How does a small helical protein grip a surface where greasy side chains and exposed backbone lie side by side? This site, on an alpha/beta hydrolase family protein from Oscillospiraceae, mixes helices with loops. Its nonpolar groups favor burial, while its polar groups need new hydrogen-bond partners if a binder displaces their water.

The target sequence is: MKWSIRELLNPVVTRSMLYGSDPFDTEYVLKRVDEIDVMSGKKIQAVWLGEWGKKIAHYAELRDQNEAKENRISARAYAKMVAQCWYACYMVNIQDLEQKVSIYNNLAESYRKYTELCDNKIEYVEIDTAFGKLPAYIHYPDDGSKESYPIAITYSGIGSCKEELDMLAMPLNERGVAVITPDMPGTGGAVIWNNVKCGGDELEAAFDGIYKFIDSRSELDSTRIANFGLCMGGGYAIRATAKNPAVKCCVALFPLMICYCKLDSVPIWMKKGKWTSYQTNDDYMETMNVLSEGTLSSDFFLVHSDYDNWMTHEANDILYSKATGYKERLEVTERPAYVSEETIMHAMPVGEQFHWVKHITADFIAQRLTGETK

The starting design, a 64-residue minibinder, is: MTPQEEAIAYLKKNPGHVEDFLFFLTSQEVANKETKDFSKRLLEEFEGEEYEKVKKIIDELVLN

Backbone model:
Amino acid sequence: MKWSIRELLNPVVTRSMLYGSDPFDTEYVLKRVDEIDVMSGKKIQAVWLGEWGKKIAHYAELRDQNEAKENRISARAYAKMVAQCWYACYMVNIQDLEQKVSIYNNLAESYRKYTELCDNKIEYVEIDTAFGKLPAYIHYPDDGSKESYPIAITYSGIGSCKEELDMLAMPLNERGVAVITPDMPGTGGAVIWNNVKCGGDELEAAFDGIYKFIDSRSELDSTRIANFGLCMGGGYAIRATAKNPAVKCCVALFPLMICYCKLDSVPIWMKKGKWTSYQTNDDYMETMNVLSEGTLSSDFFLVHSDYDNWMTHEANDILYSKATGYKERLEVTERPAYVSEETIMHAMPVGEQFHWVKHITADFIAQRLTGETK
Amino acid sequence: MTPQEEAIAYLKKNPGHVEDFLFFLTSQEVANKETKDFSKRLLEEFEGEEYEKVKKIIDELVLN
Repeated sequence: MKWSIRELLNPVVTRSMLYGSDPFDTEYVLKRVDEIDVMSGKKIQAVWLGEWGKKIAHYAELRDQNEAKENRISARAYAKMVAQCWYACYMVNIQDLEQKVSIYNNLAESYRKYTELCDNKIEYVEIDTAFGKLPAYIHYPDDGSKESYPIAITYSGIGSCKEELDMLAMPLNERGVAVITPDMPGTGGAVIWNNVKCGGDELEAAFDGIYKFIDSRSELDSTRIANFGLCMGGGYAIRATAKNPAVKCCVALFPLMICYCKLDSVPIWMKKGKWTSYQTNDDYMETMNVLSEGTLSSDFFLVHSDYDNWMTHEANDILYSKATGYKERLEVTERPAYVSEETIMHAMPVGEQFHWVKHITADFIAQRLTGETK
Repeated sequence: MTPQEEAIAYLKKNPGHVEDFLFFLTSQEVANKETKDFSKRLLEEFEGEEYEKVKKIIDELVLN
């Protein structure tokens, strides 16, 4: 038995819980999915979106009531829950582009509301590139008033957005590191609002734009930069680092190097790009071929697994061999309970392992950017 | 009966849902080999005009 409707949703469920969706809400929604007696994609999506919509309405009411009472901590918590529910809606592949755009706009709006209630400064910016603006946040570890911050740039995976990167920003903020969470070409507001599609030239312009933006901000220390990404974003982190010798370190979580992927294990949508045609130019697959001709001389930390059916252990060995500076790697060998030998998938979610991997990687970055551990 | 066999039995009775379900399935993190195998097995349940309609859907969503 390979899959049911619930099992088909496992990757969406896992990513939603990594972003912080409540496991009890998630199980409640999944019990409604289990009641589906029709094999219809529209029905499956309607149940998923409808049930999360009820949670959104509930938490939005609680947020507004607590804001009106000046219960700031409660209002902030419910504001985050609203954004987390919209993220669960966003992560299911929606056929209707207008509906996908509407869901993203609600995610972006609800997340921005949450950032306004945070104790630390989270500043919305738009980063200029030759191909258009990249919406981004700067997450300061405090009120943003210090003269100089070390800075990490974070990169999301395929089909994601800057709001997801909150989960990478928080551990770094706790360690005194400012974090940029950009919508890269083809993600979030970069494509939805500004029509900046994923492609080779667009990606190179994005790296240039982000570095130029950092140089333009006197409180962001361009001599203390790290790149940090997951999946497709792991490859971006490597490319961005190879481009700029001033970068102190690079962390790649389960990076994707497409030339070594098992083609039979790759989903139809990724291989054909059909559902992402508004997001990608024809050369988008080449953006995930990293270090084909070069080497990486910065400090480097690679996290990968032996159960990743897209990016094999051998592919990770080849990638690791191209790093010539100080390097470490962590191979995750314990298979998550939801991943069987028969359920072939990218190991990007890592399930419960992410709870400790995020701290190991944040420590690696903080030590190199601040010279401290906390 | 497996979930795949249940889905095939349903789609045989409801051929108007084939395109919608295959679009959903191809949009998920399911290995393309499994999607192709499911589609081949599904097509075996149809004959005549329905076979040609389902085959066209599979050719467009799964194979092309």

Every structure and outcome here comes from computer prediction, and no binding has been measured. Each variant is compared with the template, meaning the best design so far, which at first is the starting design.

## Variant 1: F24H

F24, in the binder's second helix, rests against target L8, L9, G41 and I44. Can histidine, another flat ring, do the same job?

F24H is predicted to bind far more weakly, and the complex cannot be modelled with confidence. The likely reason is that histidine's ring nitrogens need hydrogen-bond partners, which leucine and isoleucine side chains cannot supply. The template keeps F24.

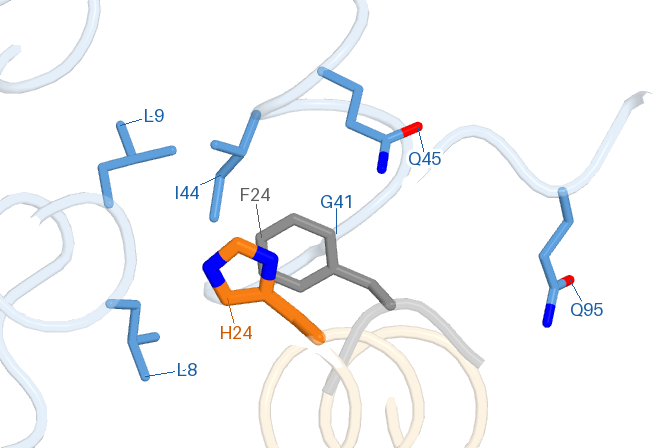
F24H beside target L8, L9, G41 and I44, with the old side chain in gray, the new one in orange and target residues in blue. Only one of the repeated predictions is pictured each time, with dashes for its possible hydrogen bonds; the discussion ignores those that don't recur across predictions.

## Variant 2: V30F

Binder V30 lies in the loop after the second helix and only grazes target W3, L8, P267 and I268. What happens when V30F offers these nonpolar neighbors a larger side chain?

The result is a much poorer predicted binder, with no reliable placement on the target, so valine stays. Light contact need not mean spare room, and a rigid phenyl ring may crowd the target or distort the loop.

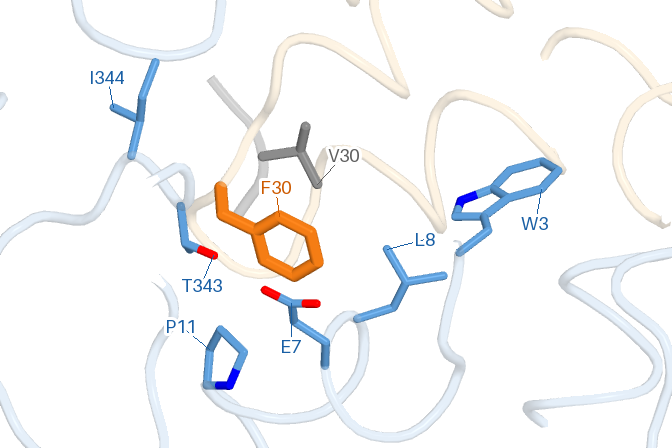
V30F with target W3, E7, L8, P11 and I344.

## Variant 3: A31R

Next in the same binder loop, A31 touches target S265. How does the long, positively charged side chain of A31R fare here?

The mutation is computed to be unfavorable and is set aside. The binder's position becomes uncertain, leaving no dependable contacts to interpret, but arginine may be too bulky for a spot that accommodates a methyl group.

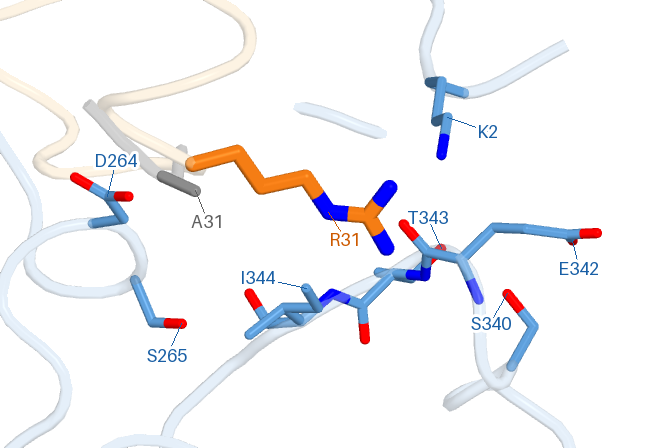
A31R laid onto the template's pose, near target D264, S265, E342 and I344.

## Variant 4: P3F

P3, at the start of the binder's first helix, lies against target W3 and S4. Proline is often comfortable in a helix's first turn, so what comes of trading it for phenylalanine?

P3F is predicted to bind more tightly and becomes the template. The new ring keeps both contacts and also reaches target I5 and M39, probably burying nonpolar surface that the compact proline leaves uncovered.

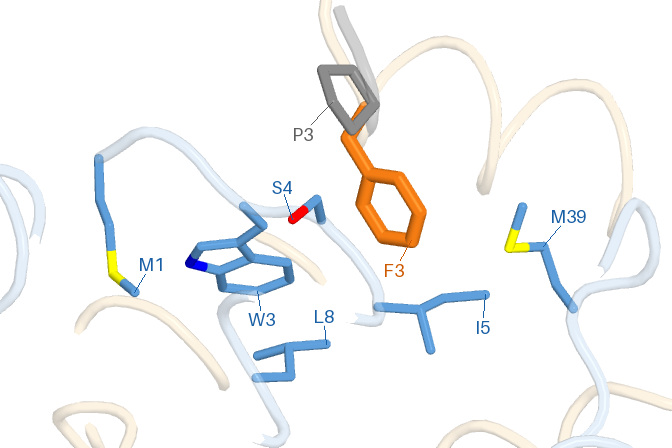
P3F among target W3, S4, I5 and M39.

## Variant 5: L11Y

Farther along the first helix, binder L11 leans on target M39. Does an aromatic ring, introduced by L11Y, suit this position?

L11Y is predicted to diminish binding sharply, and no trustworthy bound arrangement emerges. Tyrosine is longer and flatter than leucine and ends in a hydroxyl, so either its shape or its polarity could be responsible. Leucine is retained.

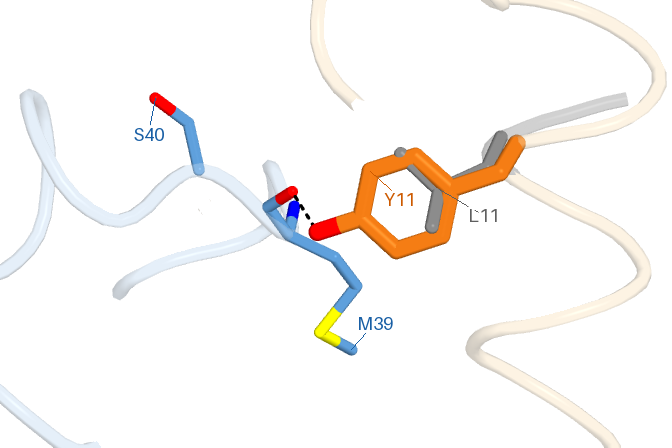
L11Y next to target M39 and S40.

## Variant 6: Q28F

In the template, binder loop residue Q28 contacts target L8, and its backbone forms a hydrogen bond with target W269. What follows when Q28F makes the side chain nonpolar?

This variant is a poorer predicted binder and is not carried forward. F28 meets target L9, V12 and V92 but gives up both of glutamine's interactions. Nearby, binder T26 loses target I268, binder S27 loses its hydrogen bond to target W269, and binder E29 loses target P11. The ring seems to gain its own packing at the expense of the surrounding segment.

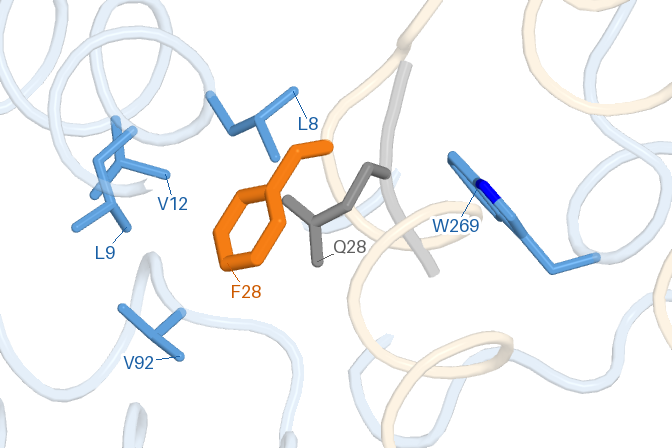
Q28F with target L8, L9, V12, V92 and W269.

## Variant 7: F21V

Binder F21, in the second helix, has target M39 as its packing partner. Is the smaller valine of F21V enough for that role?

F21V is predicted to bind much more weakly, leaving the template as it is. Valine still touches target M39, as binder F24 and L25 now do, but binder A7, Y10 and L11 all lose that methionine. A large residue at position 21 may therefore help hold the two helices in place around it. Valine's modest preference for helices could add to the cost.

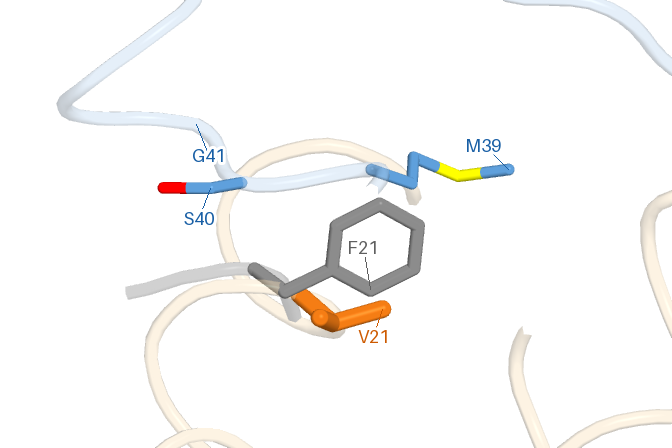
F21V beside target M39, S40 and G41.

## Variant 8: F3L

The template's F3 spans target W3, S4, I5 and M39. Can leucine, also hydrophobic, stand in for it?

F3L is computed to be unfavorable, so phenylalanine remains. Leucine reaches only target W3 and S4, just as proline does, which suggests that reach matters along with hydrophobicity. Binder N32 also loses hydrogen bonds to the backbone of target L263 and V266, a distant change with no obvious cause.

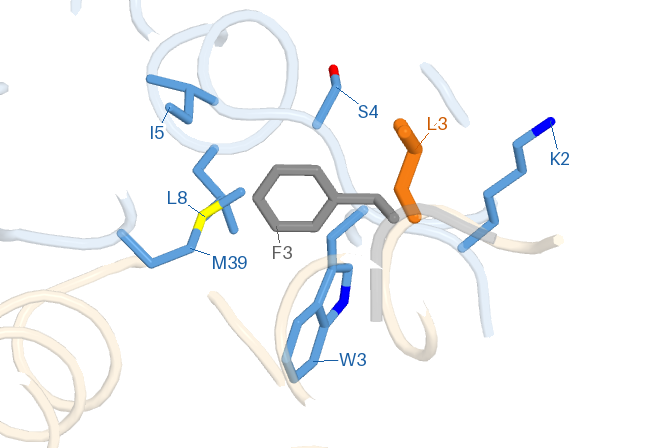
F3L among target W3, S4, I5 and M39.

## Variant 9: F21W

Binder F21 still sits against target M39. What if F21W enlarges its single ring to a double one?

F21W is predicted to boost binding and joins P3F in the template. Tryptophan keeps target M39 and adds target L8. Elsewhere, the backbone of binder S27 gains a hydrogen bond to target N93, while binder H17 slips away from target S40. The order of valine, phenylalanine and tryptophan suggests a space that larger side chains fill more completely.

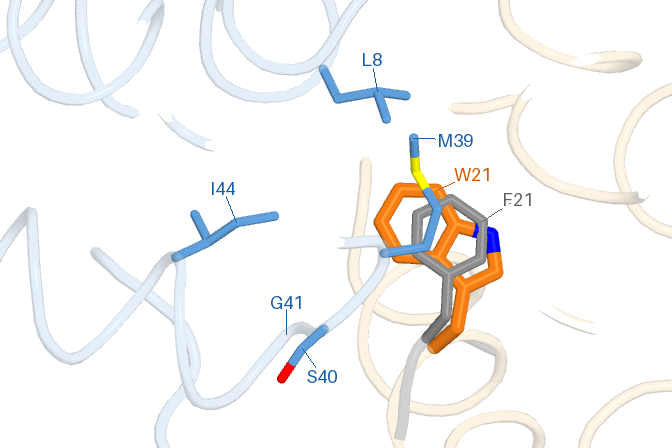
F21W with target L8, M39, S40 and I44.

## Variant 10: H17I

Binder H17, early in the second helix, now only brushes target M39 and S40. Does the nonpolar side chain of H17I make a difference?

Predicted binding is essentially unchanged, and the template keeps histidine. Isoleucine makes only glancing contact with target M39, and a hydrogen bond from binder E34 to target W3 disappears. Neither side chain at position 17 seems engaged enough to matter much.

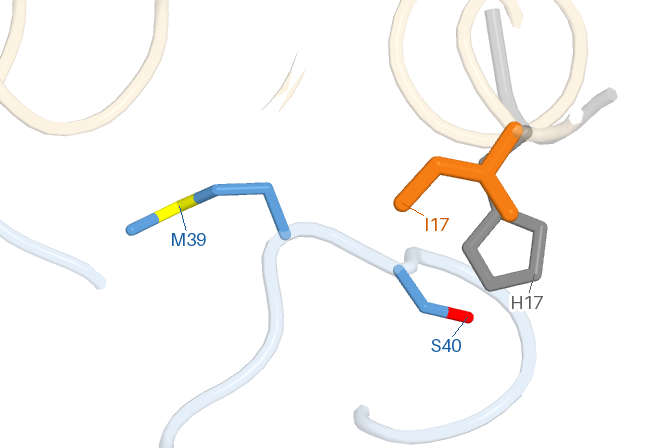
H17I near target M39 and S40.

## Variant 11: N32T

N32 opens the binder's third helix, where it forms backbone-to-backbone hydrogen bonds with target D264 and V266 and nestles against target D264 and I268. How does threonine compare?

N32T is a better predicted binder and becomes the template. Threonine preserves those interactions and adds a side-chain hydrogen bond to the backbone of target V266. Its short, branched side chain plausibly holds the hydroxyl in a suitable position with little loss of flexibility on binding.

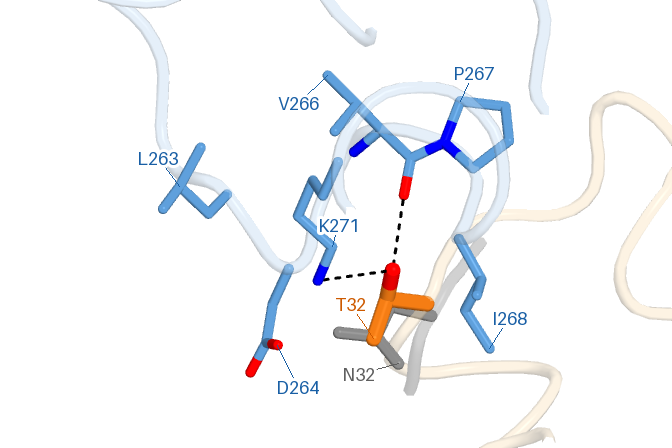
N32T alongside target L263, D264, V266 and I268.

## Variant 12: F23D

Binder F23, in the second helix, contacts target Q95 and W275. What does F23D do by replacing this ring with a small, charged group?

The mutation is computed to be about neutral and is not adopted. Aspartate loses target W275 but stays against target Q95 and forms a hydrogen bond with it. Binder E34 also gains a hydrogen bond to target W3, so polar interactions may offset the lost packing.

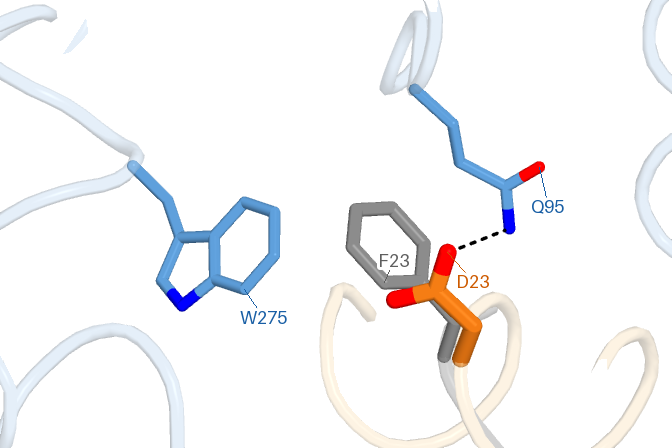
F23D with target Q95 and W275.

## Variant 13: S27Q

At the end of the second helix, binder S27 touches target N93, and its backbone forms hydrogen bonds with target N93 and W269. Does the longer side chain of S27Q change matters?

This variant is predicted to bind about as tightly as the template, so serine stays. Glutamine keeps both interactions with target N93 and loses the bond to target W269, while binder E34 gains one to target W3. Because this position bonds through its backbone, the choice between two polar side chains may count for little.

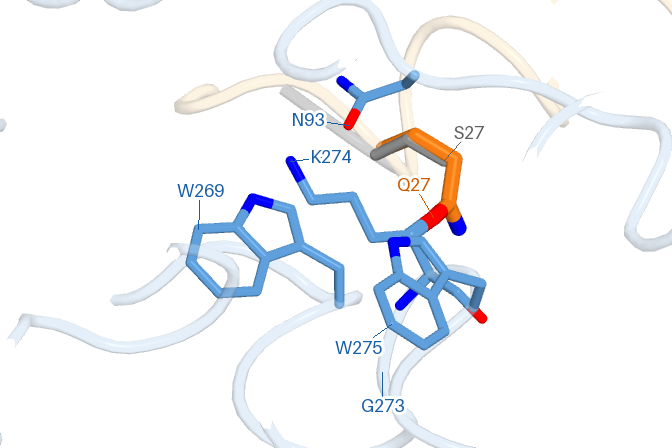
S27Q near target N93, W269 and W275.

## Variant 14: Q4K

Binder Q4, in the first helix, lies against target W3 and forms a hydrogen bond with the backbone of target M1. What is the effect of a positive charge here, through Q4K?

Computed binding stays roughly level, and glutamine is kept. Lysine gives up the hydrogen bond but rests against both target M1 and W3, apparently an even trade.

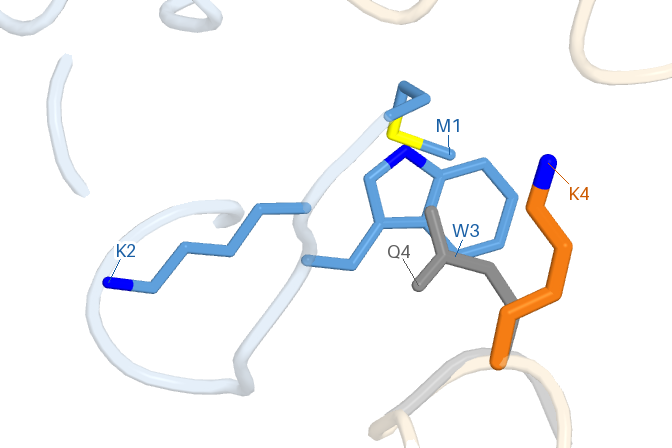
Q4K beside target M1, K2 and W3.

## What this target favors

The best design overall carries P3F+F21W+N32T. It is a far better predicted binder than the starting design, and its interface is modelled with confidence.

Its sequence is: MTFQEEAIAYLKKNPGHVEDWLFFLTSQEVATKETKDFSKRLLEEFEGEEYEKVKKIIDELVLN

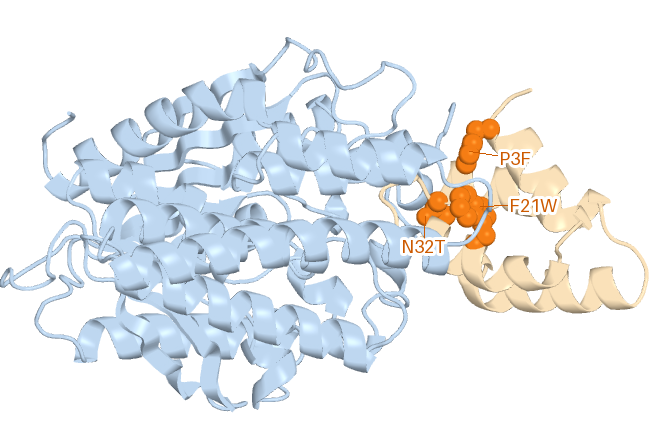
The whole final complex, with the target in pale blue, the binder in pale orange and the side chains of P3F+F21W+N32T as orange spheres.

The predictions favor a binder that covers the nonpolar patch formed by target W3, I5, L8, L9, M39 and I44. Among the residues tried, the binder does best with phenylalanine at position 3, leucine at 11, tryptophan at 21 and phenylalanine at 24. They also favor threonine at binder position 32, where both backbone and side chain bond to the target's backbone around D264 and V266. Binder D20 supplies further hydrogen bonds around target S40 to K42, although no variant tests their worth. Binder positions 4, 17, 23 and 27 each tolerate the one alternative tried.

On the binder, the predictions argue against smaller side chains at 3 and 21, a polar ring at 24 and tyrosine at 11. They also disfavor the bulkier replacements tried at loop positions 28, 30 and 31. Added size appears to help where it reaches more of the nonpolar patch while leaving the neighboring contacts largely intact.